# A Nanobody on the Helical Face of a RelE Toxin

An arginine on a helix is the most distinctive residue of this site. It belongs to the target, the addiction module toxin RelE from *Nitrospirillum*, and in the starting model it pairs with two aspartates of the binder, a nanobody. Around it lie a tyrosine, a glutamine and a small apolar patch of alanine and isoleucine, so the surface asks for charge in one place and grease in another. RelE toxins are known for stopping protein synthesis by cutting messenger RNA at the ribosome.

Every structure and verdict here is a prediction model's view of the interface, not a laboratory result.

Target sequence: MRVILTPQAQAEYIEAIEWYRQQAPGLDKRLRAAFADTRKRIAAGPLRFPSTIGGTRRARLRDFPYLVIYRLAGDTIQVVAFFHTSRRPRQWQRRM

Starting nanobody sequence: EVQLQASGGGFVQPGGSLRLSCAASGAISGVVGSGWFRQAPGKEREFVSAIGSSSGDSHYYADSVKGRFTISRDNSKNTVYLQMNSLRAEDTATYYCAWFWQDEDGDIDPYWGQGTQVTVSS

In silico complex, binder last:
Amino acid sequence: MRVILTPQAQAEYIEAIEWYRQQAPGLDKRLRAAFADTRKRIAAGPLRFPSTIGGTRRARLRDFPYLVIYRLAGDTIQVVAFFHTSRRPRQWQRRM
Amino acid sequence: EVQLQASGGGFVQPGGSLRLSCAASGAISGVVGSGWFRQAPGKEREFVSAIGSSSGDSHYYADSVKGRFTISRDNSKNTVYLQMNSLRAEDTATYYCAWFWQDEDGDIDPYWGQGTQVTVSS
Repeated sequence: MRVILTPQAQAEYIEAIEWYRQQAPGLDKRLRAAFADTRKRIAAGPLRFPSTIGGTRRARLRDFPYLVIYRLAGDTIQVVAFFHTSRRPRQWQRRM
Repeated sequence: EVQLQASGGGFVQPGGSLRLSCAASGAISGVVGSGWFRQAPGKEREFVSAIGSSSGDSHYYADSVKGRFTISRDNSKNTVYLQMNSLRAEDTATYYCAWFWQDEDGDIDPYWGQGTQVTVSS
């Protein structure tokens, strides 16, 4: 299945990458690898991750405090949030 | 290769307005979105606004700018705009535009323009 990100999920992901790039060499590349692994796991079994509101599901990144919030749209996996776990969930739930 | 030129920054008093623009030249195939970020001295770069590249016109704002800033694009000029109204001292920052490419793995690669300074002095 193809994975796409909404514009806000794109921005959240890019903001996270830039933050980790400033923290230590290579952390941004590790974040990219963790997200790639998460996209692969979602594509392999899109219905096995926990459900959330608005017909969405959530997958946690390994080693990083982020959730990938996604929904299925036909043969496409649409990521609607790339969300830091310390933030209040209502920040992304309002998009639904 | 894409080259980005951001402009429109300047000095303005609180309550004033500025319009930023970011023109892209070169190949734009694969662009999935665009956005504005800002960085104040001593702070991390933060999200301001994003807009999708496809029909259906999705656009998003940070809570701190919602209702004051408007993002738009002109596809005929490959240009993204940020209309900034009701400016506050807290909006003082270097503003960066980014255009987002999706690669064949589904990852997102930002291409950054040079910054343009916005200074709001009380």

Numbering runs sequentially along each chain, not by an antibody scheme. In the starting model, CDR3 carried most of the contact. Phe100 lay against the target's Gln10 and Ile14, Ile108 against Gln10, Tyr13 and Ile14, and Asp107 and Asp109 both formed salt bridges with the target's Arg32. In CDR2, Ala50 met Pro7. From the framework, Phe37 and Phe47 touched Ala11, Glu44 lay against Trp19, and Asp63 paired with Arg94.

## Step 1: W101F + D109N

Both substitutions fell in CDR3. Trp101 had no steady contact with the target, while Asp109 formed a salt bridge with the target's Arg32. The modelled interface improved, and the pair entered the running best. Phe101 still had no steady contact, and Asn109 kept only a marginal one with Arg32. The contacts do not explain the gain. They do suggest that the charge at 109 was dispensable, perhaps because Asp107 still paired with the same arginine.

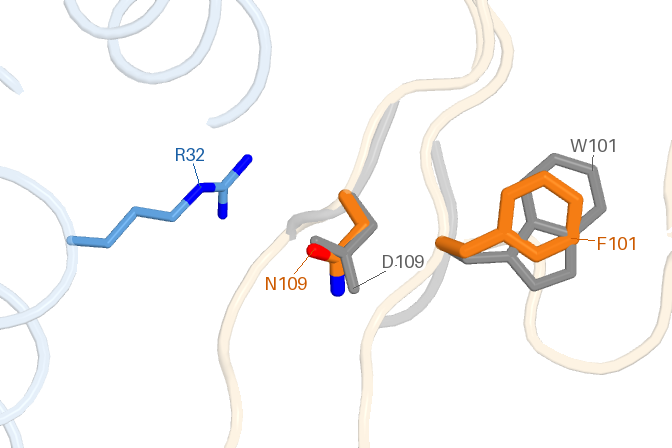
Close-up of W101F + D109N beside the target's Arg32, with old side chains in gray, new ones in orange and target residues in blue. Each close-up shows one of several predicted models, with close polar atoms joined by dashes; some don't hold up in repeat predictions, and the text doesn't count them.

## Step 2: I51F + D107K

Ile51, in CDR2, made only slight contact with the target's Pro7. Asp107, in CDR3, did much more: it hydrogen-bonded to Tyr13, lay against it, and formed a salt bridge with Arg32. This pair was expected to hurt badly, and the running best stood. The model placed neither new residue reliably, so there are no new contacts to read. Charge offers a likely reason, since lysine would bring a positive group towards a positive arginine.

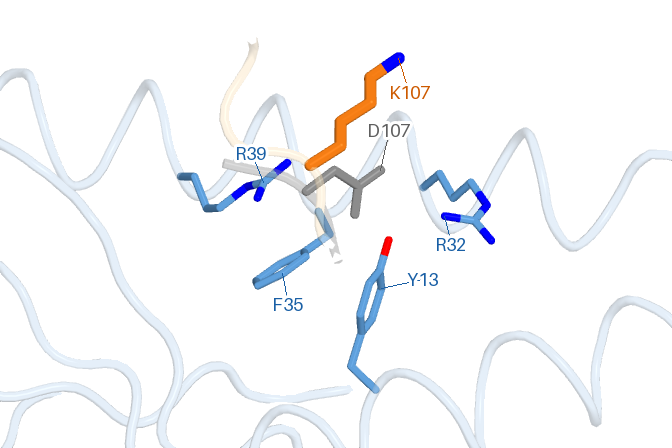
Close-up of D107K with the target's Tyr13, Arg32, Phe35 and Arg39.

## Step 3: S58R + F100Y

Ser58, in CDR2, only grazed Pro7. Phe100, in CDR3, lay against the target's Gln10, Ala11 and Ile14. With both substitutions the modelled interface deteriorated, and the running best was kept. Arg58 gained a side-chain hydrogen bond to the backbone of the target's Arg95, while Tyr100 kept Gln10 and Ile14 but lost Ala11. The added hydroxyl may suit this partly apolar patch less well than plain phenylalanine, though the effect of Arg58 cannot be separated out.

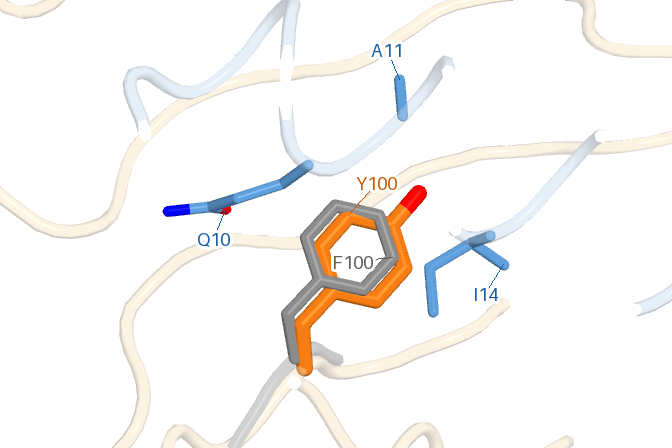
Close-up of F100Y over the target's Gln10, Ala11 and Ile14.

## Step 4: F100N + P110F

Here Phe100, with its contacts to Gln10, Ala11 and Ile14, became asparagine, and Pro110, a CDR3 neighbour resting on Ile14, became phenylalanine. The modelled interface deteriorated sharply, leaving the running best unchanged. Asn100 hydrogen-bonded to Gln10 and still touched Ile14, and Phe110 reached Ile14, Ile17 and Glu18. Elsewhere, Glu44 lost Trp19, Phe47 lost its backbone hydrogen bond to Glu15, and Asp63 lost its salt bridge with Arg94. A small polar side chain probably replaces an aromatic ring poorly at 100, but the share due to Phe110 is unknown.

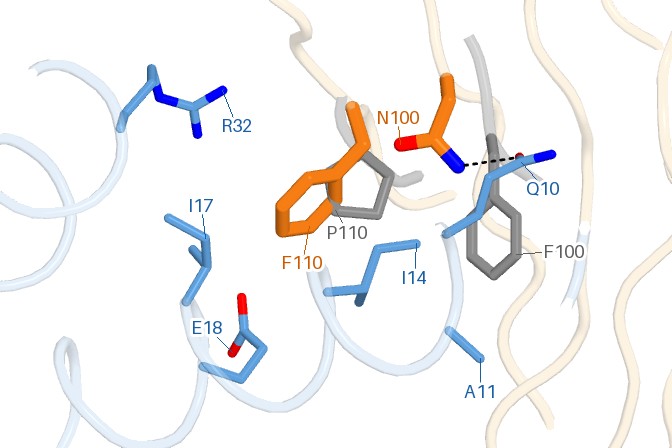
Close-up of F100N + P110F with the target's Gln10, Ala11, Ile14, Ile17, Glu18 and Arg32.

## Step 5: V32T + A50Q

Val32, in CDR1, touched the target's Gln10 and hydrogen-bonded to it through its backbone. Ala50, in CDR2, sat against Pro7. The paired change was expected to hurt, so the running best did not move. Thr32 formed a hydrogen bond to Gln10 with its side chain but lost the backbone one, and Gln50 touched Ala11 instead of Pro7. The whole binder shifted: Glu44 left Trp19, and Arg45 paired with Glu18 while coming close to the like-charged Arg21. Glutamine's greater length at 50 may have contributed to the shift.

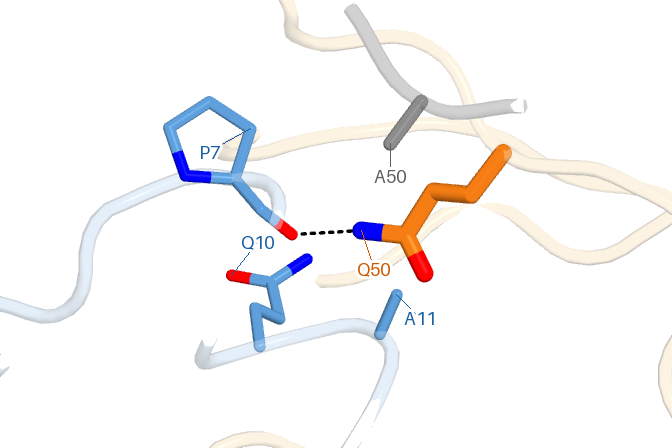
Close-up of A50Q with the target's Pro7, Gln10 and Ala11.

## Step 6: G33N + G52Y

Two glycines were replaced, Gly33 in CDR1 and Gly52 in CDR2. The first made only glancing contact with Gln10, the second with Pro7. The modelled interface deteriorated by a wide margin, and the running best carried on. Neither new side chain was placed with confidence, so the contacts cannot say why. Lack of room for added bulk is one possibility.

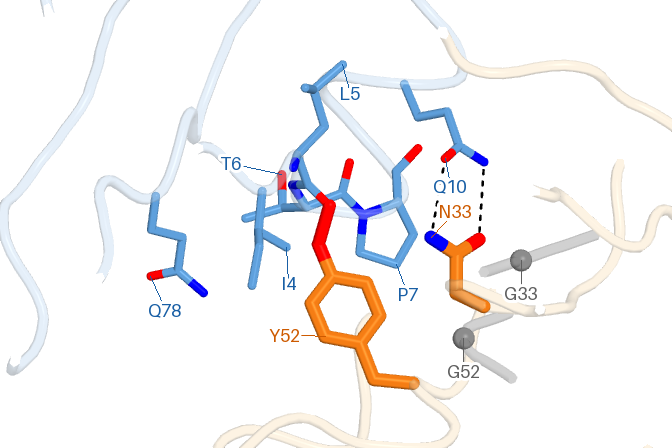
Close-up of G33N + G52Y with the target's Ile4, Leu5, Thr6, Pro7, Gln10 and Gln78.

## Step 7: G52Y + I108Y

Tyrosine was placed at 52 again, this time with a change in CDR3. Ile108 lay against the target's Leu5, Gln10, Tyr13 and Ile14, and its backbone hydrogen-bonded to Arg32. The combination was expected to hurt severely, and the running best remained in place. Once more the model gave no dependable position for either new residue. Tyrosine is larger and more polar than isoleucine, which may suit the space at 108 poorly, but G52Y could equally be responsible.

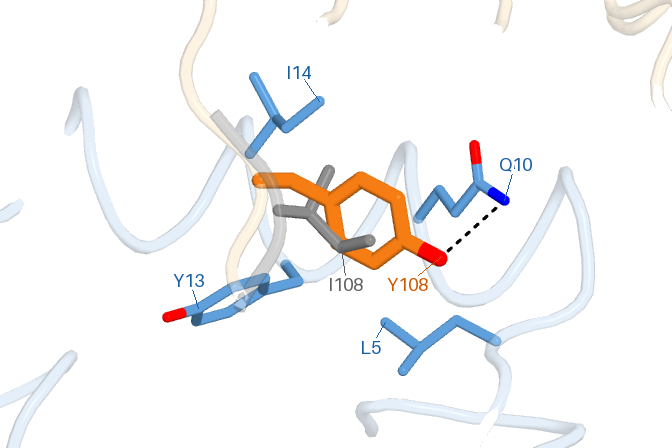
Close-up of I108Y with the target's Leu5, Gln10, Tyr13 and Ile14.

## Step 8: V31Y + V32T

Two neighbouring CDR1 valines changed. Val31 had no steady contact with the target, and Val32 had its backbone hydrogen bond and side-chain contact with Gln10. The modelled interface improved, and both substitutions joined the running best. Tyr31 still had no steady contact. Thr32 kept the backbone hydrogen bond and added one from its side chain, a plausible gain because a hydroxyl suits a polar glutamine. The share owed to Tyr31 is unresolved.

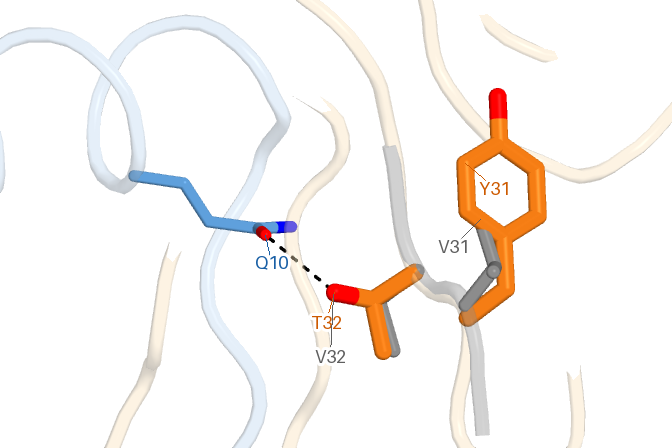
Close-up of V31Y + V32T near the target's Gln10.

## Step 9: T32R + D105F

Thr32, now holding Gln10 through both backbone and side chain, became arginine. Asp105, in CDR3, whose backbone hydrogen-bonded to the target's Arg39, became phenylalanine. The pair was expected to hurt, and the running best was retained. The binder's Arg32 kept only the backbone hydrogen bond to Gln10, touched Ile4, and came close to the target's Arg2. That meeting of like charges is a likely cost. Phe105 preserved the backbone bond to Arg39.

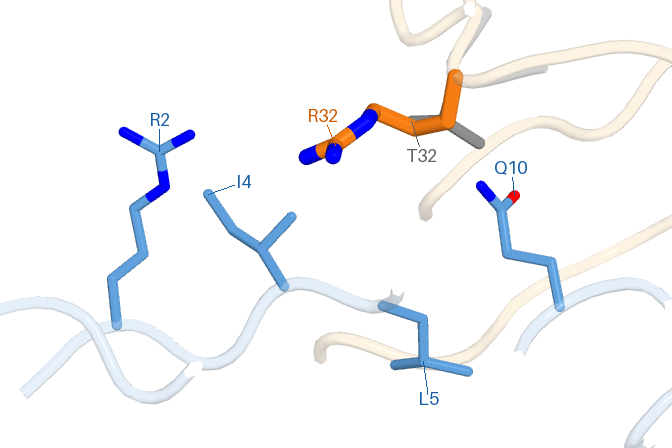
Close-up of T32R with the target's Arg2, Ile4, Leu5 and Gln10.

## Step 10: T32S + F100V

Thr32, with its two hydrogen bonds to Gln10, became serine, while Phe100, against Gln10, Ala11 and Ile14, became valine. The modelled interface deteriorated greatly, so the running best held. Ser32 kept both hydrogen bonds. Val100 still met Gln10 and Ile14 but lost Ala11, and the framework's Phe37 gained contact with Ile14. The smaller, non-aromatic side chain at 100 probably covers the patch less fully.

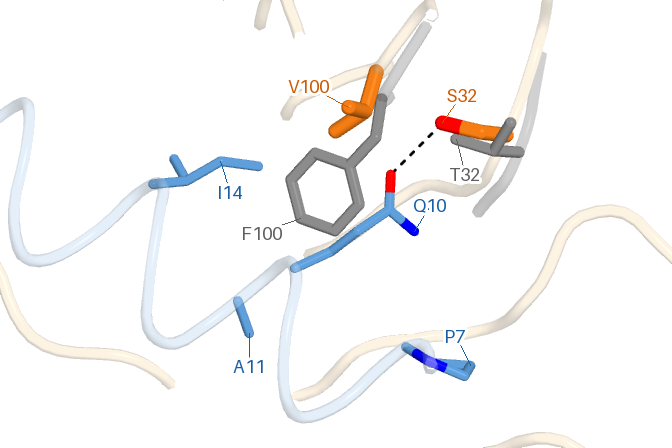
Close-up of T32S + F100V with the target's Pro7, Gln10, Ala11 and Ile14.

## Step 11: G106Q + D107W

Gly106, in CDR3, made a marginal contact with Arg39. Its neighbour Asp107 hydrogen-bonded to Tyr13, lay against it, and now formed salt bridges with both Arg32 and Arg39. Changing the two was expected to hurt heavily, and the running best stayed. Trp107 lay against Arg32, Ala33 and Ala36, and Gln106 made a backbone hydrogen bond to Arg39. Gln102 lost its hydrogen bond to the backbone of Val3, Asp105 its backbone bond to Arg39, and Ile108 its contact with Leu5. Tryptophan has no negative charge to offer the arginines, a probable part of the loss.

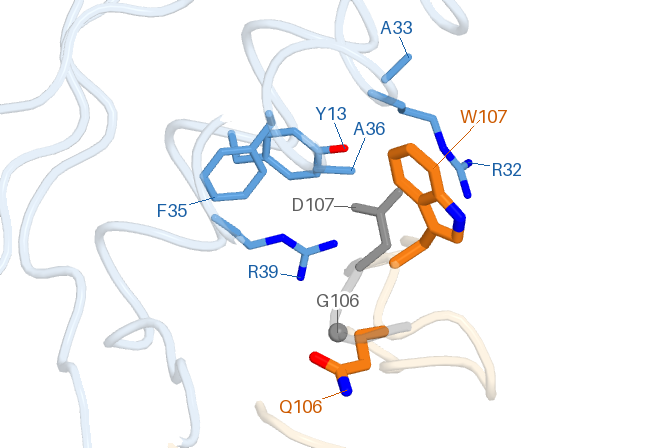
Close-up of G106Q + D107W with the target's Tyr13, Arg32, Ala33, Phe35, Ala36 and Arg39.

## Step 12: G52F + I108L

Gly52, close to Pro7, became phenylalanine, and Ile108, which touched Leu5, Gln10, Tyr13 and Ile14, became leucine. The modelled interface deteriorated markedly, and the running best was left as it was. Phe52 met Pro7, Gln10 and Ala11, while Leu108 lost only Leu5 and kept its backbone hydrogen bond to Arg32. The binder shifted as a whole: Thr32 lost its backbone bond to Gln10, Phe37 left Ala11, and Glu44 exchanged Trp19 for a salt bridge with Arg21. Bulk at 52 may have displaced the binder despite its added contacts.

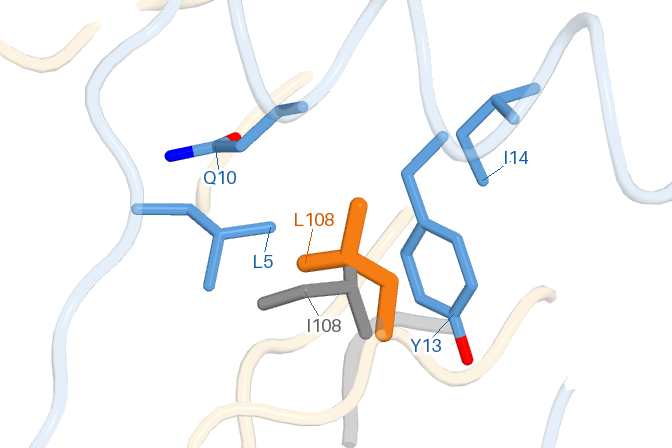
Close-up of I108L with the target's Leu5, Gln10, Tyr13 and Ile14.

## Step 13: T32I + I108T

This step made position 32 apolar and position 108 polar. Thr32 had its two hydrogen bonds to Gln10, and Ile108 its contacts with Leu5, Gln10, Tyr13 and Ile14. The pair was expected to hurt, and the running best was not replaced. Ile32 touched Gln10 but made no hydrogen bond to it. Thr108 kept Tyr13, Ile14 and the backbone bond to Arg32, but lost Leu5 and Gln10. Each side chain now seemed mismatched in polarity with its surroundings.

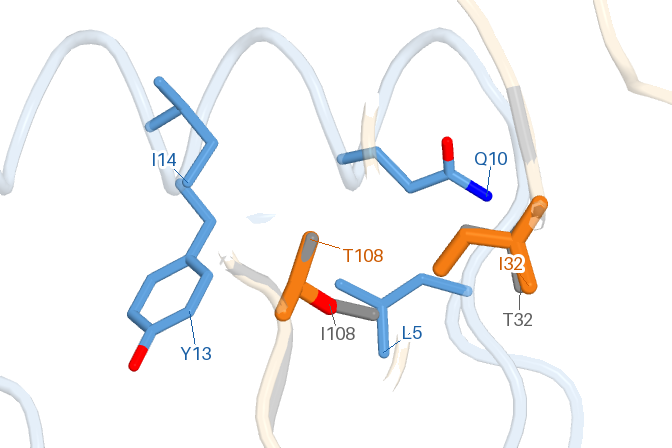
Close-up of T32I + I108T with the target's Leu5, Gln10, Tyr13 and Ile14.

## Step 14: I51W + D107Y

Ile51 had only slight contact with Pro7, whereas Asp107 held Tyr13, Arg32 and Arg39. The modelled interface deteriorated strongly, and the running best persisted. Trp51 gained nothing beyond the same faint contact. Tyr107 lay against Arg32 and Ala36, without the salt bridges or the hydrogen bond to Tyr13. Losing the negative charge is again the likeliest cost.

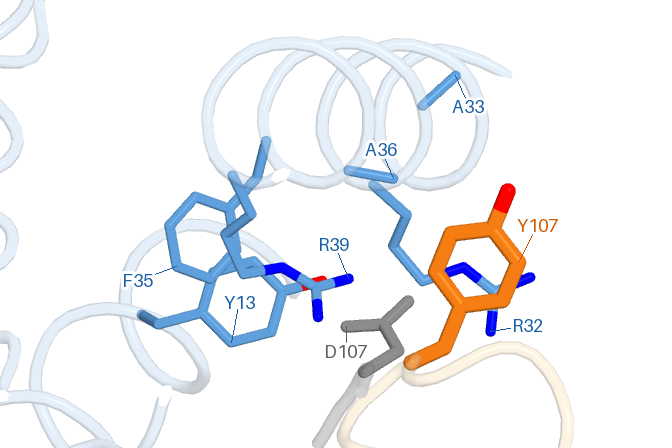
Close-up of D107Y with the target's Tyr13, Arg32, Ala33, Phe35, Ala36 and Arg39.

## Step 15: G56D + D105S

Gly56, in CDR2, had no steady contact, and Asp105 met Arg39 through its backbone. The modelled interface was essentially unchanged, so the running best was kept. Asp56 touched Pro7, and Ser105 retained the backbone hydrogen bond. Against that, Asp107 lost its salt bridge with Arg39, and the framework's Lys66 came near the like-charged Arg94. The side chain at 105 may matter little, since its backbone makes the bond.

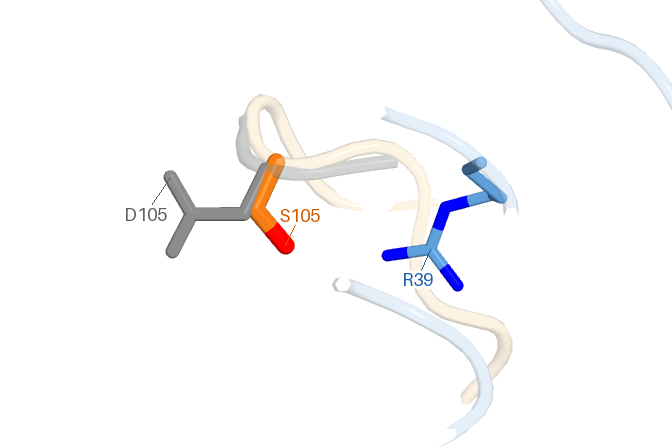
Close-up of D105S beside the target's Arg39.

## Step 16: G33R + G106T

Gly33 had a faint contact with Gln10, and Gly106 a similar one with Arg39. Replacing both was expected to hurt severely, and the running best was unaltered. Arg33 hydrogen-bonded to Gln10 and to the backbone of Leu5, and touched Pro7. Thr106 touched Leu5, hydrogen-bonded to Arg39, and made a backbone bond to Arg32. Yet Thr32 lost both bonds to Gln10, and Gln102 lost its bond to the backbone of Val3. The large arginine may have crowded out Thr32.

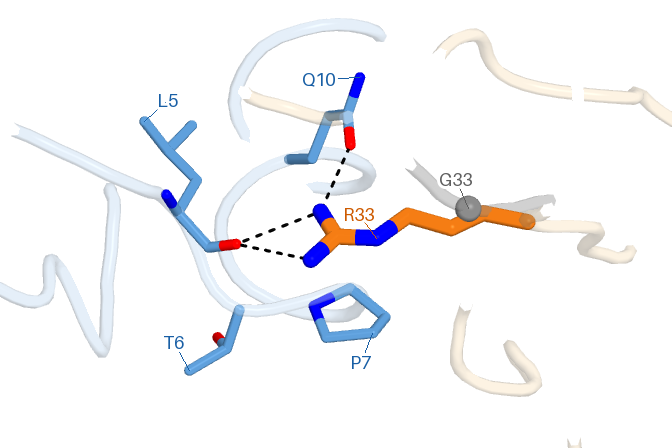
Close-up of G33R with the target's Leu5, Thr6, Pro7 and Gln10.

## The best design

The overall best was the running best from Step 8, carrying V31Y + V32T + W101F + D109N. Its modelled interface was far better than the starting one, and the model was confident in it.

Final nanobody sequence: EVQLQASGGGFVQPGGSLRLSCAASGAISGYTGSGWFRQAPGKEREFVSAIGSSSGDSHYYADSVKGRFTISRDNSKNTVYLQMNSLRAEDTATYYCAWFFQDEDGDINPYWGQGTQVTVSS

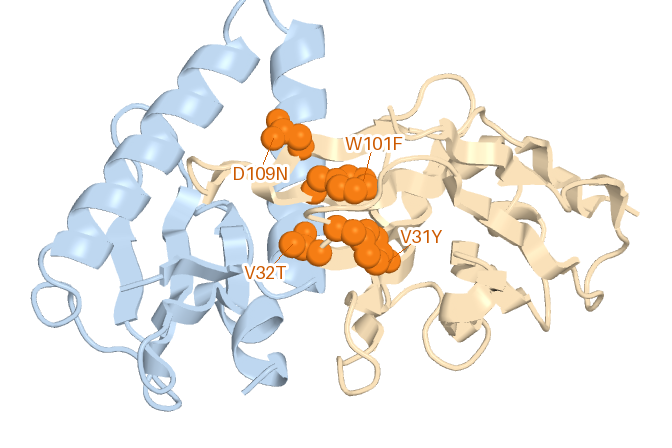
The whole final complex, with the target in pale blue, the binder in pale orange and the side chains that differ from the start as orange spheres.

## What this target wants from a binder

The predictions favor an acidic side chain at 107, where aspartate serves Tyr13, Arg32 and Arg39 together. Lysine, tryptophan and tyrosine there all accompanied large losses, although each arrived with a second substitution. The acid at 109, by contrast, could become asparagine in a pair that improved the interface.

Position 100 favors a large, apolar aromatic side chain over Gln10, Ala11 and Ile14. Tyrosine came with a plain loss, asparagine and valine with large ones. Position 108 favors isoleucine: leucine, threonine and tyrosine all gave up contacts or a confident placement, again in company.

At 32, a small side chain that can hydrogen-bond suits Gln10. Threonine entered with the second improvement, and serine kept the same bonds, whereas arginine and isoleucine lost the side-chain bond. Ala50 is best left small, on thinner evidence.

Bulk at glycines 33 and 52 is best avoided, since every attempt accompanied a large loss, even when it added contacts. Gly106 calls for similar caution, though its partners may be to blame. Position 105 looks more tolerant, as its backbone makes the bond. The framework contacts from Phe37, Glu44, Phe47, Tyr60, Asp63 and Trp112 were never varied, so keeping them is prudent rather than proven.